The surface this nanobody covers is mostly helical: a face of the target's C-terminal helix, a patch near its N terminus and a tryptophan from a loop. The target is an HTH arsR-type domain-containing protein from the TACK group of archaea. All structures and outcomes here are computed by a model, and none has been tested experimentally.

Target sequence: MKRGAWSLVEEALGSLGRLKIMRELLRNPRKARTRYSISRATGLKMEDVKAHLETLTEKGWVIQYPYKPRTYRPNMENRLVKLLKQFIEEVERSEAKGPPA

Starting nanobody: QVKLEESGGGLVQAGGSLRLSCAASGRSIRDFIMGWFRQTPGKERELVAAILVALGLTHYADSVKGRFTISRDNAKSTVYLQMNSLKPEDTAVYYCAALEPGGGWDYWGPGTQVTVSS

Predicted starting complex, target first:
């Protein structure tokens, strides 16, 4: 069955661009980032970053802060975001070789 | 918490296939990242494949990409490792492991031996 949790994955991560954004935000989850900072780090165009962040915020994966400029952090109270962070870390640890962490 | 038990290991000829199973009890595998590790004597365990069960995201070590496939069956609370085109260097003890948010790889099965003969 692919409904439920899979629908959330497709909506939030059904795009390589959204995965890139989440990976970038999860490198330092406590640092709020602007769209410009995210665009530079991911190589995504500003208009795409804006659209992706709107989707991620609506679905509860990202928190938008109303400052100027608007900034974003990953929603670390979301259990799936926590798991995604750990998955990315394990992938990166595996690719760096040497002892598993 | 969660208890893991592997099965499906054995002796197989090079080029052959095996399917490992990891049955989980106590908690849903959807709570975890599940992984298969392998270890040869005198070496550290290496991550072979991982799956973020709730999201279906997978990752493989370069040495097994295209040959191994990790999958899950939530109804049976079981994770699988399909191993095709086996090579003698795949010979190892294979371990199933689980990682929960905020933790490390804290839950392990006892391991199952896979031996690939030439």
């Amino acid at each position: 069955m692919k409904r439920g949790a899979w629908s959330l994955v497709e909506e939030a991560l059904g795009s390589l661009g959204r995965l890139k954004i989440m990976r970038e935000l999860l490198r330092n989850p406590r640092k709020a980032r602007t769209r410009y900072s995210i665009s530079r780090a991911t190589g995504l165009k500003m208009e795409d970053v804006k659209a992706h962040l709107e989707t991620l915020t609506e679905k509860g994966w990202v928190i938008q802060y109303p400052y100027k400029p608007r900034t974003y952090r990953p929603n670390m109270e979301n259990r799936l975001v926590k798991l995604l962070k750990q998955f990315i870390e394990e992938v990166e640890r595996s690719e760096a070789k040497g002892p598993p962490a | 918490q969660v208890k893991l038990e592997e099965s499906g290991g054995g002796l197989v000829q090079a080029g052959g296939s095996l399917r490992l199973s990891c049955a989980a009890s106590g908690r849903s595998i959807r709570d975890f990242i599940m992984g298969w590790f392998r270890q040869t004597p005198g070496k550290e365990r290496e991550l072979v494949a991982a799956i973020l069960v709730a999201l279906g995201l997978t990752h493989y070590a370069d040495s097994v990409k295209g040959r191994f496939t990790i999958s899950r069956d939530n109804a049976k609370s079981t994770v699988y490792l399909q191993m095709n085109s086996l090579k003698p260097e795949d010979t190892a003890v294979y371990y199933c492991a689980a990682l929960e948010p905020g933790g490390g790889w804290d839950y392990w099965g006892p391991g199952t031996q896979v031996t690939v003969s030439s």

Numbering runs sequentially along each chain, without an antibody scheme. Every replacement is in the binder, and each design is compared with the reference, the best design so far, which at first is the starting nanobody.

## Positions 33, 52 and 55

What happens with p.Ile33Ser in CDR1 plus p.Leu52Ile and p.Leu55Arg in CDR2? Predicted affinity decreases sharply. The original side chains cover the target's Gln86 and Phe87 (from position 33), Leu83, Leu84 and Phe87 (from 52), and Val9, Trp61 and Leu80 (from 55). Polar groups may suit this oily surface poorly, but the model cannot place the variant reliably, and no single replacement can be blamed.

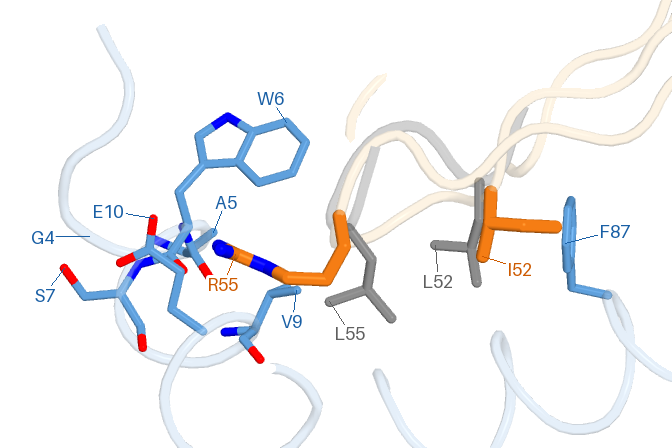
Replacements p.Leu52Ile and p.Leu55Arg are overlaid on the earlier pose, with old side chains gray, new ones orange and target residues, including Trp6, Val9 and Phe87, blue. Here and below, any dashes link polar atoms that lie close in one sampled model; the text counts only contacts that most of the models share.

## Position 31

Does lengthening a CDR1 acid, p.Asp31Glu, matter? Predicted binding is stronger, and this design becomes the reference. Asp31 makes a salt bridge and a backbone hydrogen bond with the target's Arg79, whereas Glu31 only grazes Arg79 and Leu83. Elsewhere, the binder's His59 trades target Glu95 for Ser94, and its Leu55 leaves target Leu80. These contacts do not readily explain the gain.

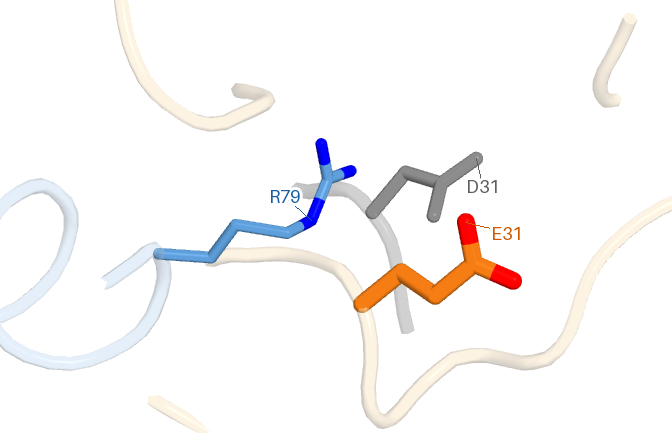
Replacement p.Asp31Glu is shown with target Arg79.

## Positions 30, 32 and 55

How do p.Arg30Tyr and p.Phe32Ile in CDR1 fare alongside p.Leu55Val? The modelled interface deteriorates. Arg30 rests on the target's Trp6, and Tyr30 adds backbone hydrogen bonds to target Ala5 and Trp6, while position 32 stays peripheral. The shorter Val55 keeps target Val9 and Leu13 but loses Trp61. That loss may outweigh the new bonds, though the replacements are not separated.

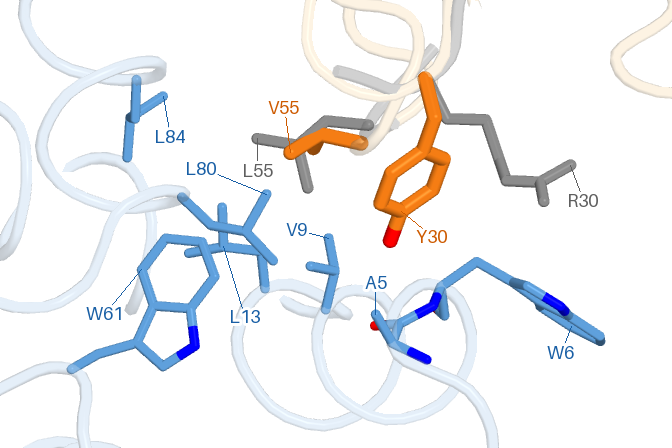
Replacements p.Leu55Val and p.Arg30Tyr appear with target Ala5, Trp6, Val9, Leu13 and Trp61.

## Positions 54, 55 and 99

What about three hydrophobic exchanges, p.Ala54Leu, p.Leu55Ile and, in CDR3, p.Leu99Val? Predicted binding is much weaker. The binder shifts, and position 54 moves from target Trp6 to Leu80. Ile55 lies against target Trp6 and Val9, giving up Leu13 and Trp61, and Val99 hardly reaches target Gln86 and Glu90, against which Leu99 rests. Shape may matter here as well as hydrophobicity.

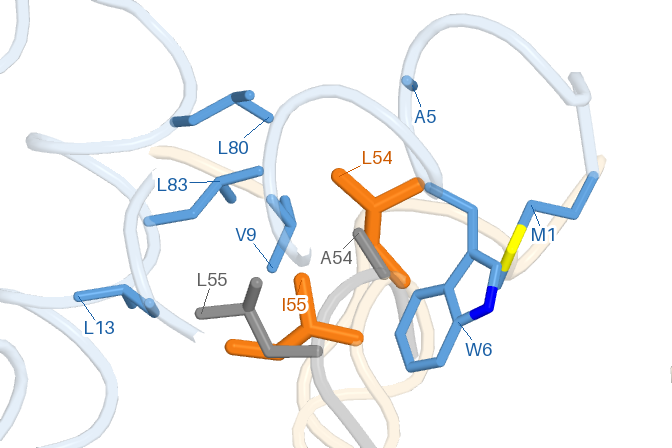
Replacements p.Leu55Ile and p.Ala54Leu are drawn with target Trp6, Val9, Leu13 and Leu80.

## Position 55

How does an aromatic ring, p.Leu55Tyr, do by itself? There is a large decrease in predicted affinity. Tyr55 still meets the target's Trp61 but loses Val9 and Leu13. Given the arginine, valine and isoleucine designs too, leucine's length and branching seem to suit this hydrophobic patch.

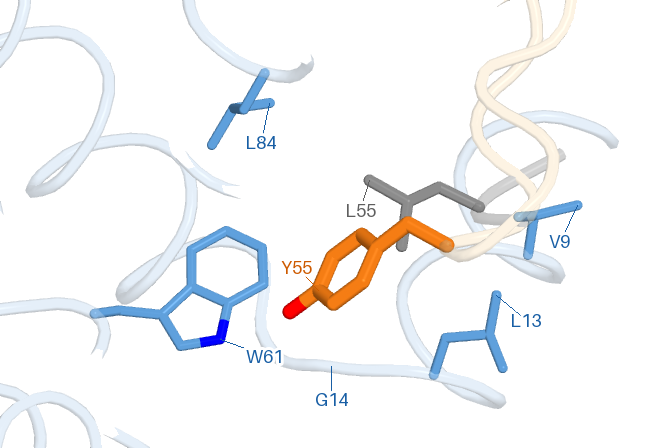
Replacement p.Leu55Tyr is shown among target Val9, Leu13 and Trp61.

## Position 33

What follows from p.Ile33His alone? The modelled interface deteriorates severely. Ile33 nestles against the target's Leu83, Gln86 and Phe87, while the histidine variant has no dependable pose. A flat, polar ring is probably a poor substitute on this largely nonpolar patch.

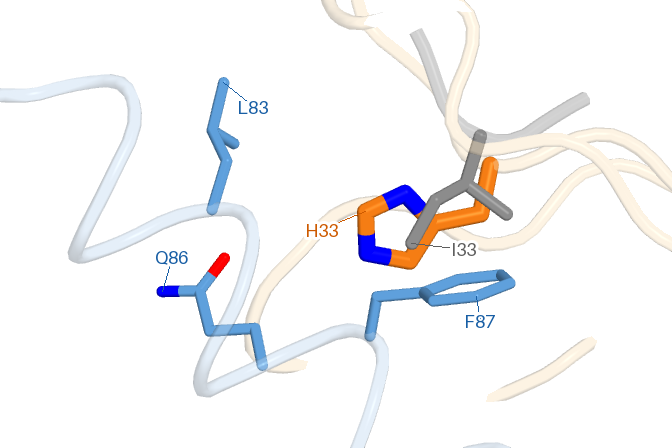
Replacement p.Ile33His appears with target Leu83, Gln86 and Phe87.

## Positions 31, 33 and 102

What is the effect of p.Glu31Ser and p.Ile33Lys with p.Gly102Leu in CDR3? Predicted binding is far weaker, and the binder's placement is uncertain. Glu31 has little contact to lose, but Lys33 would bring a charge to target Leu83 and Phe87, and Gly102 supplies a backbone hydrogen bond to target Gln86. Either of these last two replacements could be responsible.

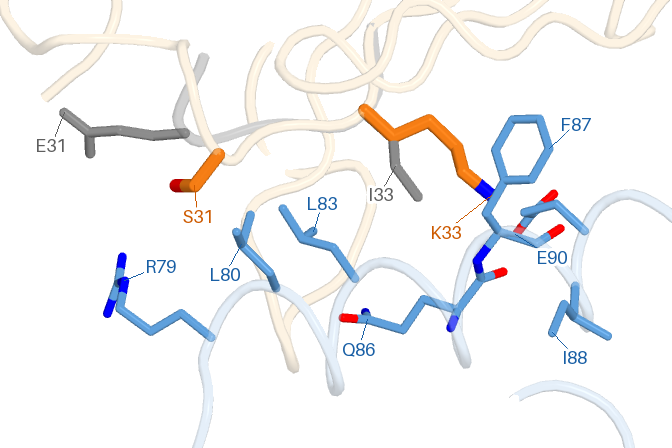
Replacements p.Ile33Lys and p.Glu31Ser are overlaid on the earlier pose near target Arg79, Leu83, Gln86 and Phe87.

## Positions 54, 59 and 102

And if p.Gly102Leu accompanies the CDR2 replacements p.Ala54Ser and p.His59Arg? Predicted affinity decreases steeply. In the reference, Ala54 touches target Trp6, and His59 lies against target Phe87, Val91 and Ser94, hydrogen bonding to the serine. A long, charged arginine may not reproduce that fit, but without a trustworthy pose the cause stays open.

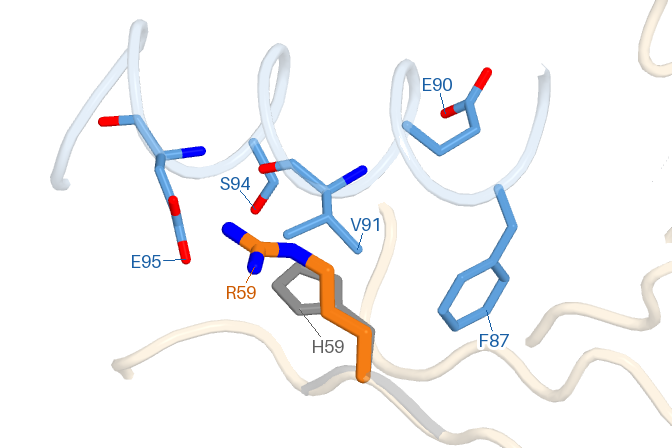
Replacement p.His59Arg is overlaid on the earlier pose beside target Phe87, Val91 and Ser94.

## Positions 52, 53 and 59

Where do p.Leu52Ile, p.Val53Met and p.His59Ser, all in CDR2, lead? To much weaker predicted binding, with no reliable pose. Val53 only brushes target Trp6, but Leu52 and His59 both contact target Phe87 and its neighbours. Reshaping one and shortening the other may undo that packing, though their separate effects are unknown.

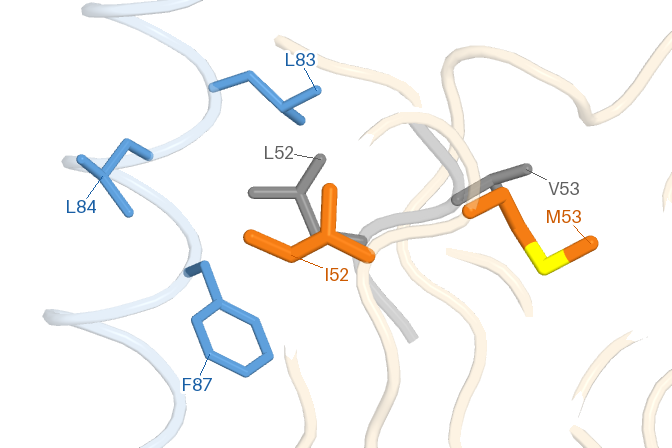
Replacements p.Leu52Ile and p.Val53Met are drawn with target Leu83, Leu84 and Phe87.

## Position 102

What does p.Gly102Leu do unaccompanied? The modelled interface deteriorates greatly. The backbone hydrogen bond to target Gln86 survives, and the binder's Glu31 even gains a salt bridge to target Arg79, although its His59 loses packing against target Ser94. The contacts hardly account for so large a loss; perhaps the loop needs glycine's small size or backbone freedom.

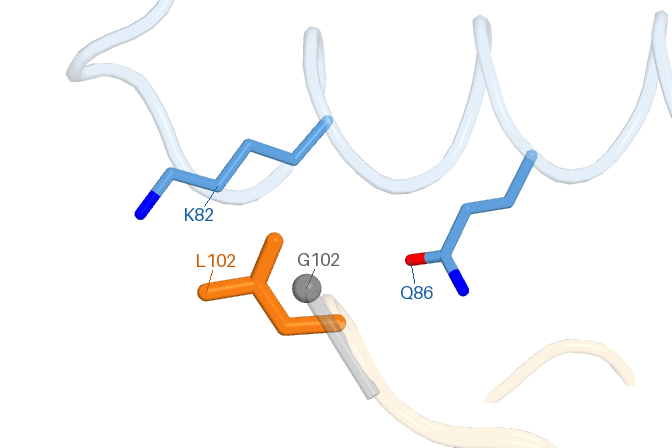
Replacement p.Gly102Leu is shown with target Lys82 and Gln86.

## Positions 31, 99 and 101

What comes of p.Glu31Asp together with p.Leu99Gln and p.Pro101Ala in CDR3? Predicted affinity increases, and all three pass into the new reference. Asp31 restores the salt bridge to target Arg79, and Ala101 keeps proline's contacts with target Arg79, Lys82 and Leu83. Where Leu99 merely rests against target Gln86 and Glu90, Gln99 hydrogen bonds to both. An amide plausibly suits these polar partners, but the credit belongs to the set.

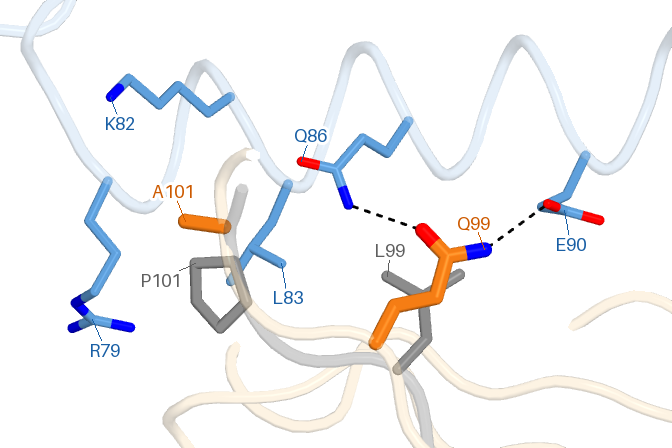
Replacements p.Pro101Ala and p.Leu99Gln appear with target Arg79, Lys82, Leu83, Gln86 and Glu90.

## Position 57

Does a shorter CDR2 side chain, p.Leu57Val, make a difference? Predicted binding is weaker. Val57 keeps leucine's contact with target Phe87 and adds Leu19, but the pose moves, parting the binder's Ile33 from target Leu83 and its His59 from target Ser94. The local gain seems to cost a better fit elsewhere.

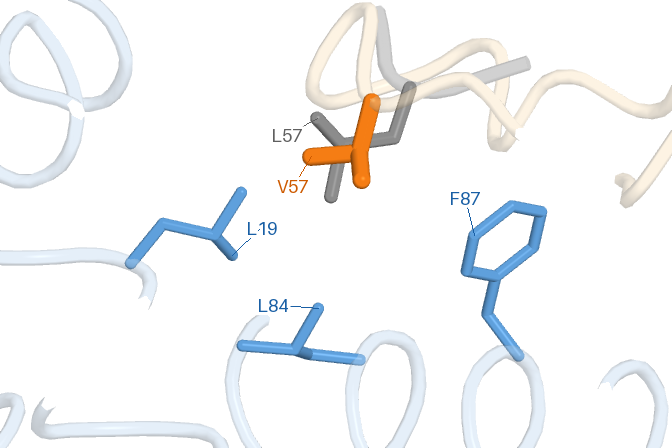
Replacement p.Leu57Val is shown with target Leu19, Leu84 and Phe87.

## Position 101

How does a large ring fare in p.Ala101Phe? Predicted affinity decreases. Phe101 retains target Lys82 and Leu83 but loses Arg79, and the binder shifts, again separating its His59 from target Ser94. Since proline and alanine both reach all three residues, this spot probably prefers a compact side chain.

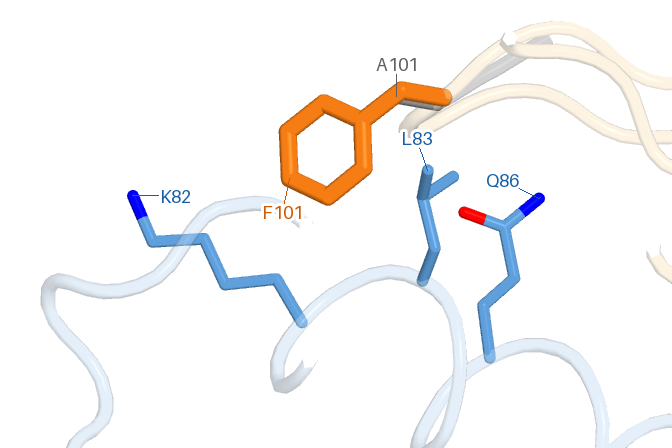
Replacement p.Ala101Phe is drawn with target Lys82, Leu83 and Gln86, the old binder overlaid on the new pose.

## Positions 30, 51 and 54

What do p.Arg30Thr, p.Ile51Arg and p.Ala54Lys do together? Predicted binding is essentially unchanged, so the reference stays. Position 30 has no persistent target contact with either residue, position 51 only skims target Phe87, and Lys54 leans more fully on target Leu80 than alanine does. Their marginal place in the interface may explain why such different chemistry is tolerated.

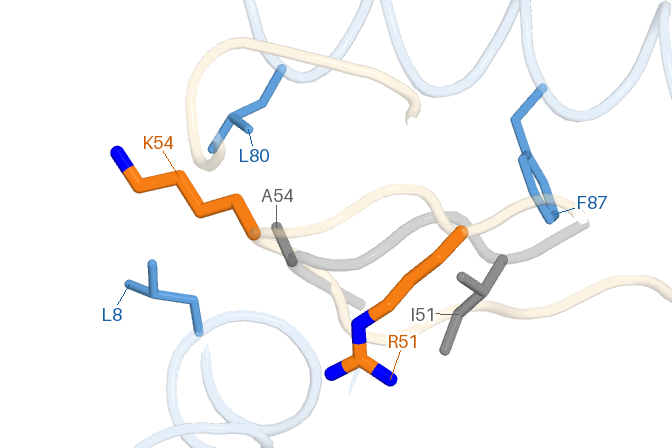
Replacements p.Ala54Lys and p.Ile51Arg appear with target Leu8, Leu80 and Phe87.

## Position 99

What happens when the amide gives way to a phenol in p.Gln99Tyr? Predicted binding becomes much weaker. Tyr99 hydrogen bonds to target Gln86 but no longer to Glu90. The pose shifts, and the backbones of the binder's Glu100 and Gly102 lose their bonds to target Gln86. The ring's bulk likely displaces the loop.

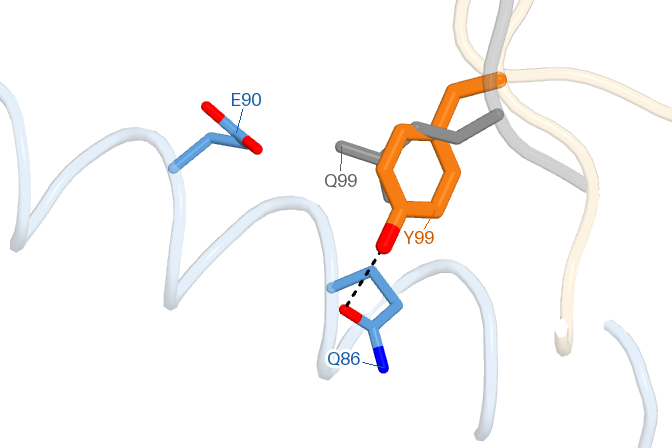
Replacement p.Gln99Tyr is shown with target Gln86 and Glu90.

## Positions 59, 102 and 103

How does p.His59Ala combine with p.Gly102Ala and p.Gly103Asn? The modelled interface deteriorates sharply, and the binder moves. Ala59 touches target Phe87 and Val91 but cannot make histidine's hydrogen bond to Ser94. Both glycines' backbone bonds to target Gln86 disappear: Ala102 just rests against it, and Asn103 has no lasting contact. Any of these losses could contribute.

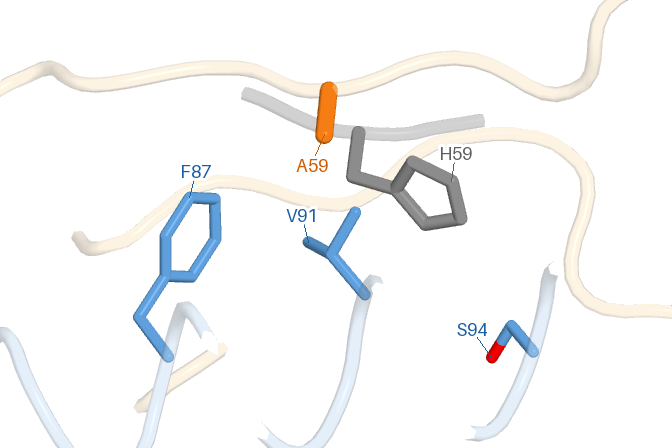
Replacement p.His59Ala is drawn with target Phe87, Val91 and Ser94.

## What the predictions favor

The best design overall comes from p.Glu31Asp, p.Leu99Gln and p.Pro101Ala. With position 31 back at aspartate, it differs from the start only by p.Leu99Gln and p.Pro101Ala. Its predicted binding is much stronger than the starting nanobody's, and the modelled interface is moderately confident.

Its sequence is: QVKLEESGGGLVQAGGSLRLSCAASGRSIRDFIMGWFRQTPGKERELVAAILVALGLTHYADSVKGRFTISRDNAKSTVYLQMNSLKPEDTAVYYCAAQEAGGGWDYWGPGTQVTVSS

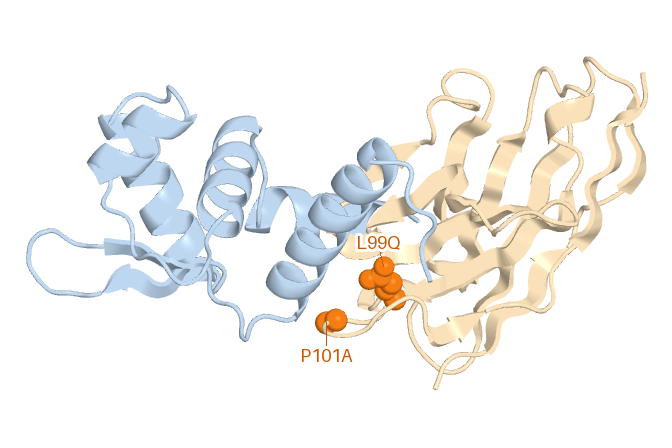
The whole final complex is shown, target pale blue and binder pale orange, with side chains that differ from the start as orange spheres.

The predictions favor aliphatic side chains over the target's hydrophobic surface: binder Ile33, Leu52 and Leu57 around target Phe87, the first two also covering Leu83, and binder Leu55 against target Trp61. They favor polar partners beside this core. The binder's Gln99 bonds to target Gln86 and Glu90, its Trp105 to Glu90, and the backbones of its Glu100, Gly102 and Gly103 to Gln86. Binder His59 reaches target Ser94, a contact that fades in many designs with weaker predicted binding.

Binder position 101 appears to need a compact residue. Position 31 accepts either acid, and its salt bridge to target Arg79 does not track the outcomes. The replacements to avoid are polar residues at 33, valine at 57, large rings at 55, 99 or 101, and bulk in place of Gly102.